The surface of the chemotaxis protein CheW from Paenibacillus that this binder covers is a largely hydrophobic stretch of strands, bordered by charged side chains and an adjoining loop. The starting design, a minibinder of 67 residues, lays two helices and their connecting loop across it.

The target sequence is MSAPMRYVQFGIGGESYAIPIQEVSEIIRVQAITAIPAGREDMIGVIELREKVVPIISLRKAFGLPDVPPMKQARIVVVRRGMEHIGIVVDCVYKIANVSGITASPERFGRRNGHYLSGMCLTDMGMVALLDMDRLLLHG

The starting binder sequence is SEKERDENITESFKILMELFKNLVIPEYAEEYLEIVIEKFAGNEETKAKMRKLAKEFLKKEAEAAKQ

Co-folded model of the target and the binder:
Amino acid sequence: MSAPMRYVQFGIGGESYAIPIQEVSEIIRVQAITAIPAGREDMIGVIELREKVVPIISLRKAFGLPDVPPMKQARIVVVRRGMEHIGIVVDCVYKIANVSGITASPERFGRRNGHYLSGMCLTDMGMVALLDMDRLLLHG
Amino acid sequence: SEKERDENITESFKILMELFKNLVIPEYAEEYLEIVIEKFAGNEETKAKMRKLAKEFLKKEAEAAKQ
């Protein structure tokens, strides 16, 4: 594992999560979201960002957590997947962390949100769950 | 410029429709697309372009569902 892996570390419901920095286009403050009925509860609407329409997913709703107003520290982490841009609302963003390359078991440990996770990694702040955007988008 | 913005919004809309089966339950698809068009298209010409794209997309999705 030659190159250091850098991750954006963020919080949802008091738990830490991370995604690879290469998947993050930008991190912005929560702004007005145009609500759209989508049938999927975690798909809460869209925003315009840099002349693109970006769909917004609430991770609290995806994880089955209580629906609360966004905290002051809440952010939208804009994820890029090829040509696609998707925003995820998180409670806060902690930092960009270096990872020592520990590959955690793929087992989900009986958590509701376990099937959205691709594994665990070790950071200087401890163990952090890795969010899998493909699984999040596929599952509602 | 407004022309450049309109082109970028239209391209983004095409990409959004590719995500569509993961983000929106099919029963809501037409309403979802119409709200996006009304909210973000800057003029009637752009709305017409986007509606044409949405109509073709929905027709293709309806045909695929029959298979």

All structures and binding outcomes described here come from prediction, and none has been measured. Each mutant is made from, and compared with, the best design so far, termed the incumbent.

The first mutation, Asn8His, falls in the binder's first helix, where the asparagine hydrogen-bonds to target Glu51. It has a neutral influence on predicted binding, and the starting design is kept. Histidine makes the same hydrogen bond, which suggests that either polar side chain can serve this glutamate.

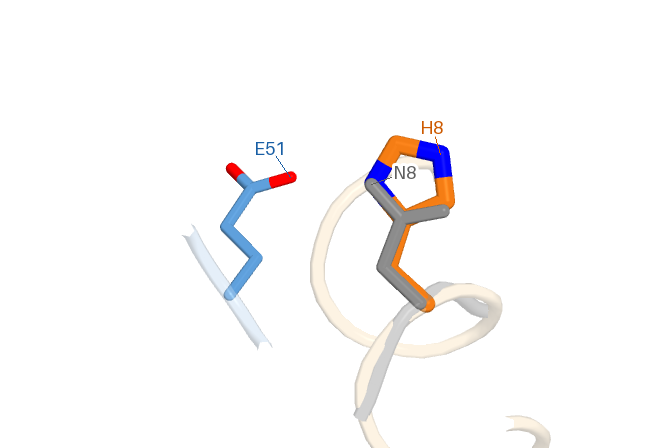
Asn8His beside target Glu51, with the old side chain in gray, the new one in orange and the target in blue. Dashes in these pictures mark polar contacts in a single prediction; the text follows the consensus of the predictions, so the two can differ.

Arg5Glu and Phe40Met together alter both helices. Binder Arg5 forms a salt bridge with target Glu48, while Phe40 rests on target Val46, Ile47, Glu48 and Val53. The pair leaves the design a far weaker binder in the prediction, with no reliable placement on the target. Repulsion between glutamates and loss of the aromatic ring are both plausible causes, which this mutant cannot separate.

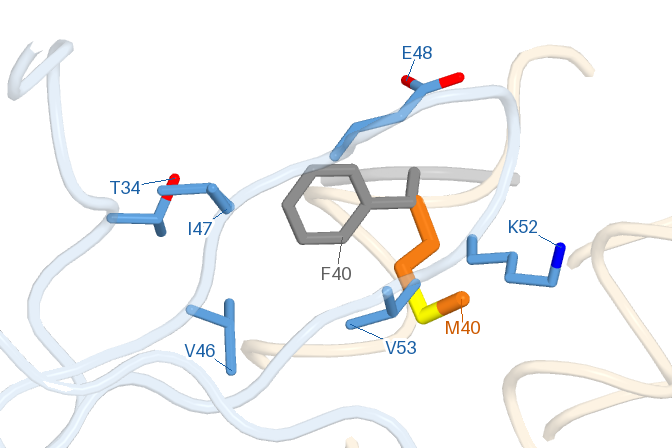
Phe40Met, overlaid on the earlier design's pose, among target Val46, Ile47, Glu48 and Val53.

Ile25Thr and Tyr28Glu lie around the turn between the helices, where binder Ile25 shares a backbone hydrogen bond with target Ala38 and Tyr28 covers target Pro37, Ala38 and Gly39. Relative to the incumbent, this mutant sharply reduces computed binding. Its contacts cannot be assigned with confidence. Making both side chains more polar may weaken packing on the target loop, but neither can be blamed individually.

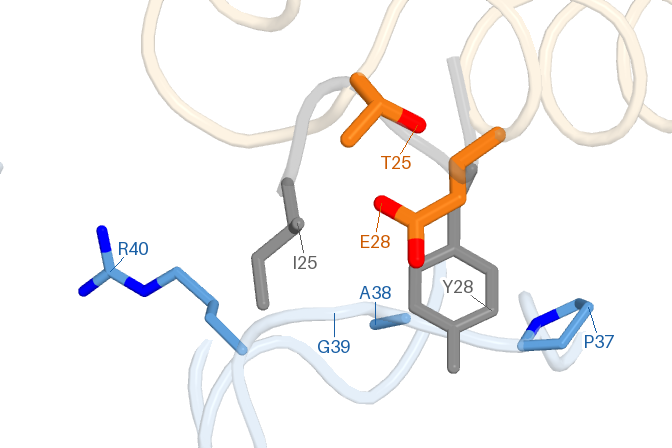
Ile25Thr and Tyr28Glu by target Pro37, Ala38, Gly39 and Arg40.

The binder is next changed by Ile9Tyr, at a first-helix position that lies against target Glu48, Glu51 and Lys52. What follows is a predicted impairment of binding. No dependable bound arrangement emerges, so it is only an inference that the long phenolic side chain overfills the space occupied by isoleucine.

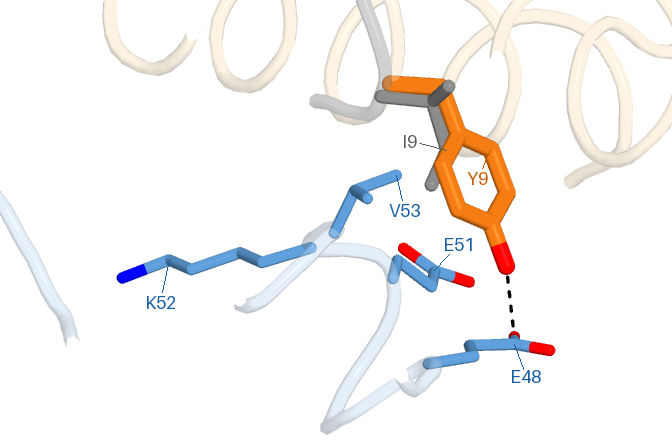
Ile9Tyr with target Glu48, Glu51, Lys52 and Val53.

Leu19Asn replaces a first-helix leucine that touches target Glu84 and Ile86. With it in place, the target is predicted to be engaged far better, and this mutant becomes the incumbent. Asn19 stays against Glu84 but no longer reaches Ile86, and binder Glu31 loses contact with target Pro37. A small amide may be a better neighbor than leucine for the acidic side chain, although the contacts alone do not explain so large a gain.

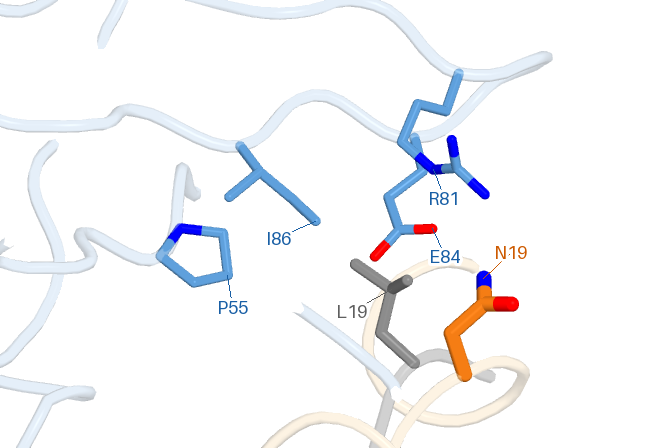
Leu19Asn near target Pro55, Arg81, Glu84 and Ile86.

Phe40Leu removes the second-helix ring that spans target Val46, Ile47, Glu48 and Val53. The mutation strongly disfavors modelled binding. Of those partners leucine retains only Val53, and a new contact between binder Val36 and target Val46 does not compensate. Hydrophobicity alone seems insufficient here, probably because the patch needs the breadth of a ring.

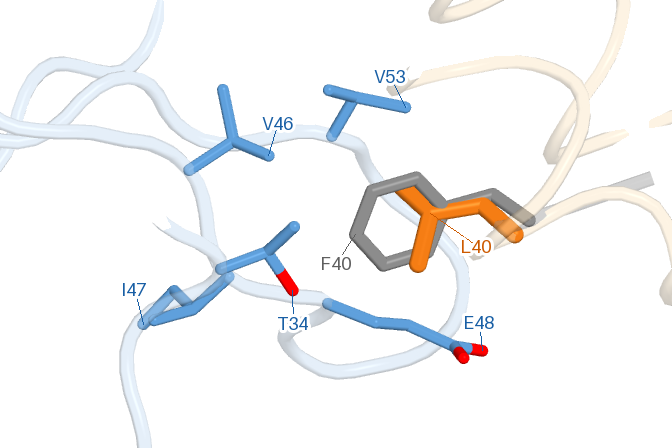
Phe40Leu facing target Thr34, Val46, Ile47, Glu48 and Val53.

Phe40Asn sets a short amide over the same target strands in place of the phenylalanine. It leaves the design a much weaker predicted binder. The complex is too uncertain to yield contacts, but asparagine would presumably cover less surface and bring polar groups against the target's valines.

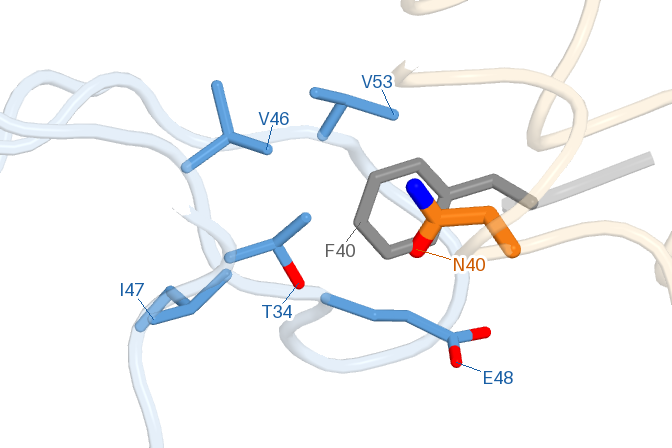
Phe40Asn with target Thr34, Val46, Ile47, Glu48 and Val53.

Leu16Met changes a first-helix residue that sits on target Pro55. Its computed effect, relative to the incumbent, is to reduce binding. Methionine also meets Pro55, so the contacts offer no explanation; the branched, less flexible leucine may simply fit more snugly.

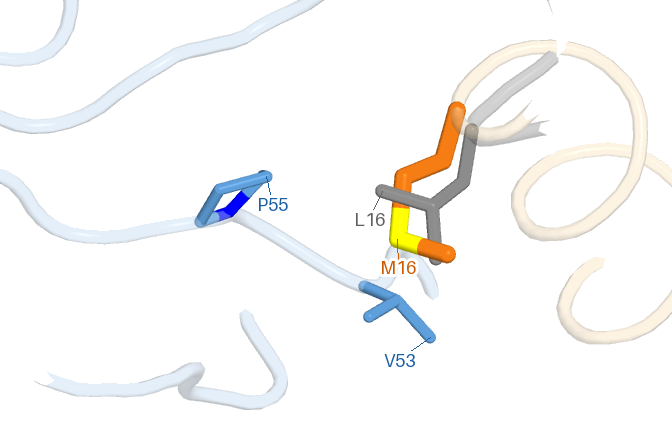
Leu16Met next to target Val53 and Pro55.

Ile25Ala trims the binder loop residue that touches target Gly39 and bonds through its backbone to target Ala38. An enhancement of predicted binding follows, and the mutation joins Leu19Asn in the incumbent. Alanine gives up the Gly39 contact but preserves the hydrogen bond. The main chain thus appears to do the work here, and removing a β-branched side chain may let the loop settle more easily.

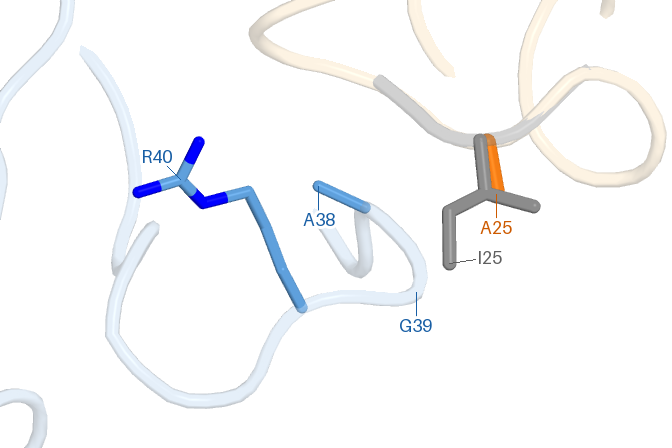
Ile25Ala alongside target Ala38, Gly39 and Arg40.

Val36Ile and Lys39Arg are conservative mutations in the second helix, where the valine contacts target Val53 and the lysine target Thr34. With both in place, the target is engaged about as well in the model as by the incumbent, which is retained. The new isoleucine reaches target Ile36 and Val46 as well as Val53, the arginine stays on Thr34, and binder Asn8 gains packing against target Glu51. Additional contacts evidently need not improve a design.

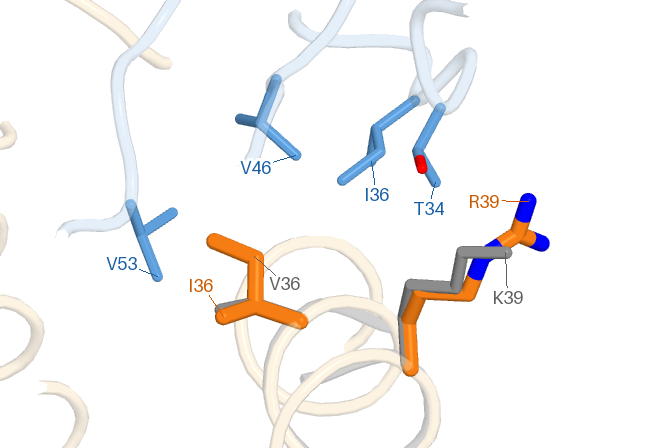
Val36Ile and Lys39Arg opposite target Thr34, Ile36, Val46 and Val53.

The next mutant combines Asn22Thr with Tyr32Ser. Binder Asn22, late in the first helix, hydrogen-bonds through its backbone to target Arg40, and Tyr32, in the second, lies against target Ile36, Ala38 and Val46. Together the mutations favor predicted binding, and both are carried forward. Thr22 keeps the backbone bond and touches target Leu138, while Ser32 remains on Ile36 and hydrogen-bonds to the backbone of target Pro37. Binder Leu16, Phe20 and Glu31 gain contacts with target Val53, Ile36 and Pro37, respectively, although binder Asn19 loses a hydrogen bond it had acquired with target Glu84. Removing the bulky tyrosine may let the helices sit closer, but the threonine could equally contribute.

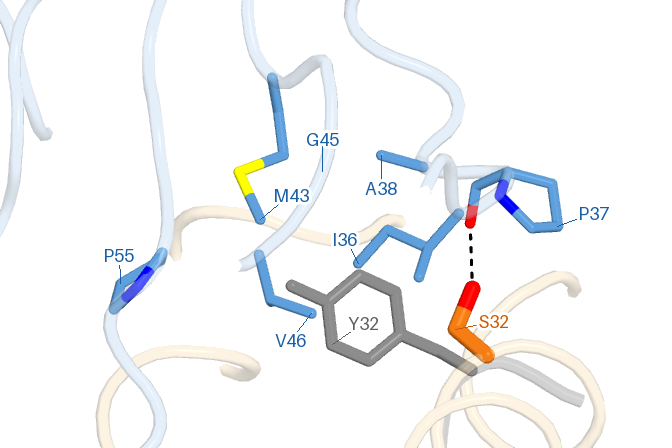
Tyr32Ser among target Ile36, Pro37, Ala38, Met43 and Val46.

Tyr28Glu is now made alone, replacing the ring over target Pro37, Ala38 and Gly39. It leaves the design an equally good binder by prediction and is not adopted. Glutamate still touches Pro37 and Ala38, so the ring seems dispensable. The earlier loss alongside Ile25Thr may therefore reflect the threonine, the combination or the different background.

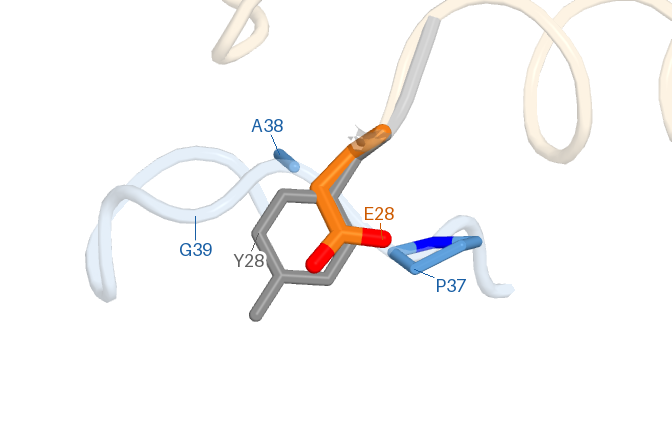
Tyr28Glu beside target Pro37, Ala38 and Gly39.

Tyr28Asp replaces the same ring and is paired with Phe40Tyr, whose parent phenylalanine now touches target Thr34 as well as the strands. Relative to the incumbent, the mutant does essentially nothing to computed binding and is set aside. Asp28 stays on target Pro37 and Ala38 and hydrogen-bonds to the Gly39 backbone. Tyr40 bonds to Thr34 and still covers target Val46, Glu48 and Val53, though not Ile47, while binder Ile35 parts from Pro37. Unless the mutations offset each other, this supports the ring as the essential feature at position 40.

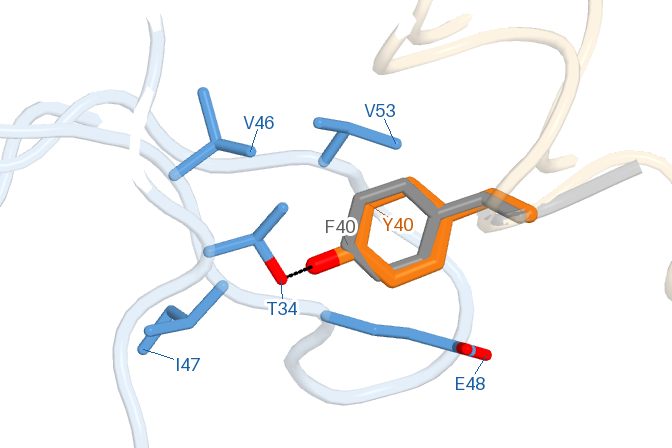
Phe40Tyr against target Thr34, Val46, Ile47, Glu48 and Val53.

The first helix is then changed by Arg5Ala and Leu16Phe, where the arginine pairs with target Glu48 and the leucine rests on target Val53 and Pro55. The expected consequence is impaired binding. Ala5 touches target Glu51 but cannot form the salt bridge. Phe16 adds target Val46, yet binder Phe20 loses target Ile36 and binder Phe40 loses target Thr34. The missing charge, displacement by the larger ring, or both could be responsible.

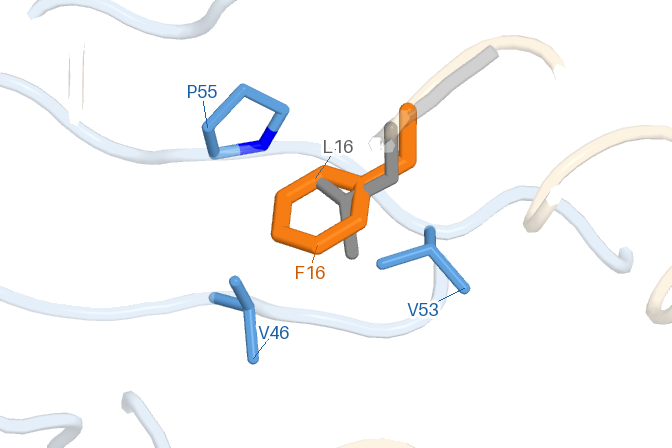
Leu16Phe with target Val46, Val53 and Pro55.

Ser12Phe accompanies Leu16Phe in another mutant. Binder Ser12, a helical turn from the leucine, lies against target Lys52 and hydrogen-bonds to the backbone of target Val53. With both phenylalanines present, the target is predicted to be engaged far worse than by the incumbent. Phe12 keeps the Lys52 contact without the hydrogen bond, Phe16 again reaches target Val46, and binder Phe20 again leaves target Ile36. The steeper decline suggests that a small hydroxyl side chain matters beside this strand, although Ser12Phe is not isolated.

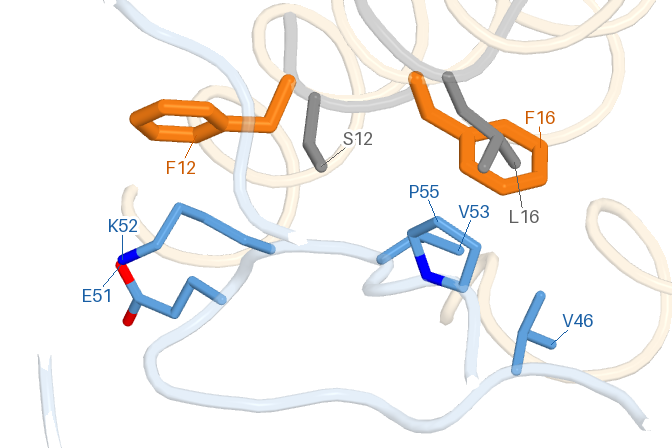
Ser12Phe and Leu16Phe near target Val46, Lys52, Val53 and Pro55.

Ser32Ala removes the hydroxyl from a serine that touches target Ile36 and bonds to the backbone of target Pro37. Its influence on modelled binding is neutral, and the serine stays. Alanine nestles against both residues without the hydrogen bond, implying that the bond is not essential and that either small side chain fits.

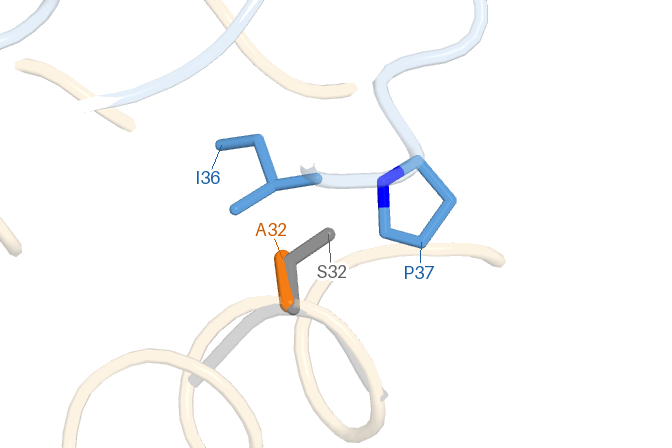
Ser32Ala next to target Ile36 and Pro37.

Glu4Ile alters a residue near the binder's amino terminus that only grazes target Glu51. It leaves the design a comparable predicted binder, and the incumbent stands. Isoleucine makes equally slight contact, as suits a peripheral position, and the separation of binder Ile35 from target Pro37 has no apparent cost.

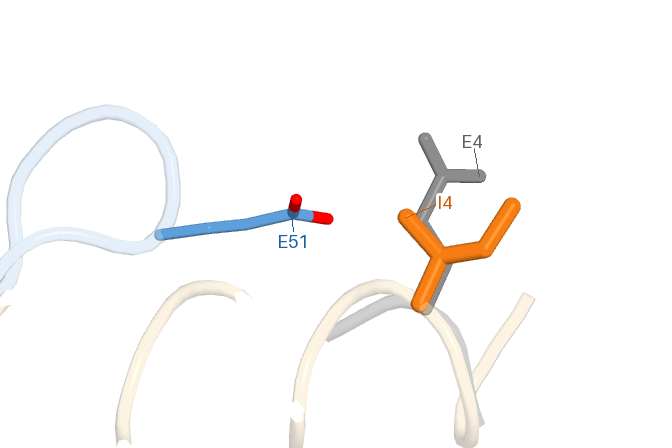
Glu4Ile near target Glu51.

The best design overall thus carries Leu19Asn, Asn22Thr, Ile25Ala and Tyr32Ser. It is predicted to bind far better than the starting design, and its interface is modelled with confidence.

Its sequence is SEKERDENITESFKILMENFKTLVAPEYAEESLEIVIEKFAGNEETKAKMRKLAKEFLKKEAEAAKQ

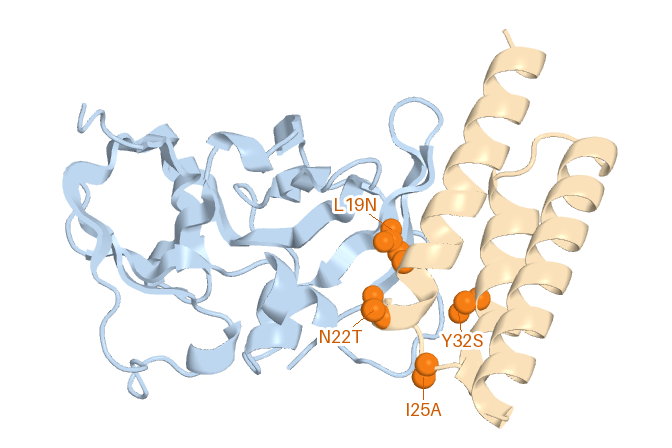
The whole final complex, with the target in pale blue, the binder in pale orange and the side chains that differ from the start as orange spheres.

For this face of CheW, the predictions favor an aromatic ring at binder position 40 over target Val46 and Val53, with isoleucine at 9 and leucine at 16 packing along the strands. On the evidence of paired mutations, they also favor keeping binder Ser12 bonded to the target backbone and Arg5 opposite target Glu48. Smaller side chains do well elsewhere: asparagine at 19 beside target Glu84, alanine at 25 with its backbone bond to target Ala38, and serine or alanine at 32 in company with threonine at 22. Binder positions 4, 8, 28, 36 and 39 appear more permissive. The changes to avoid are loss of the ring at 40, methionine at 16, and large aromatics at 9 and probably at 12 and 16, even where they add contacts.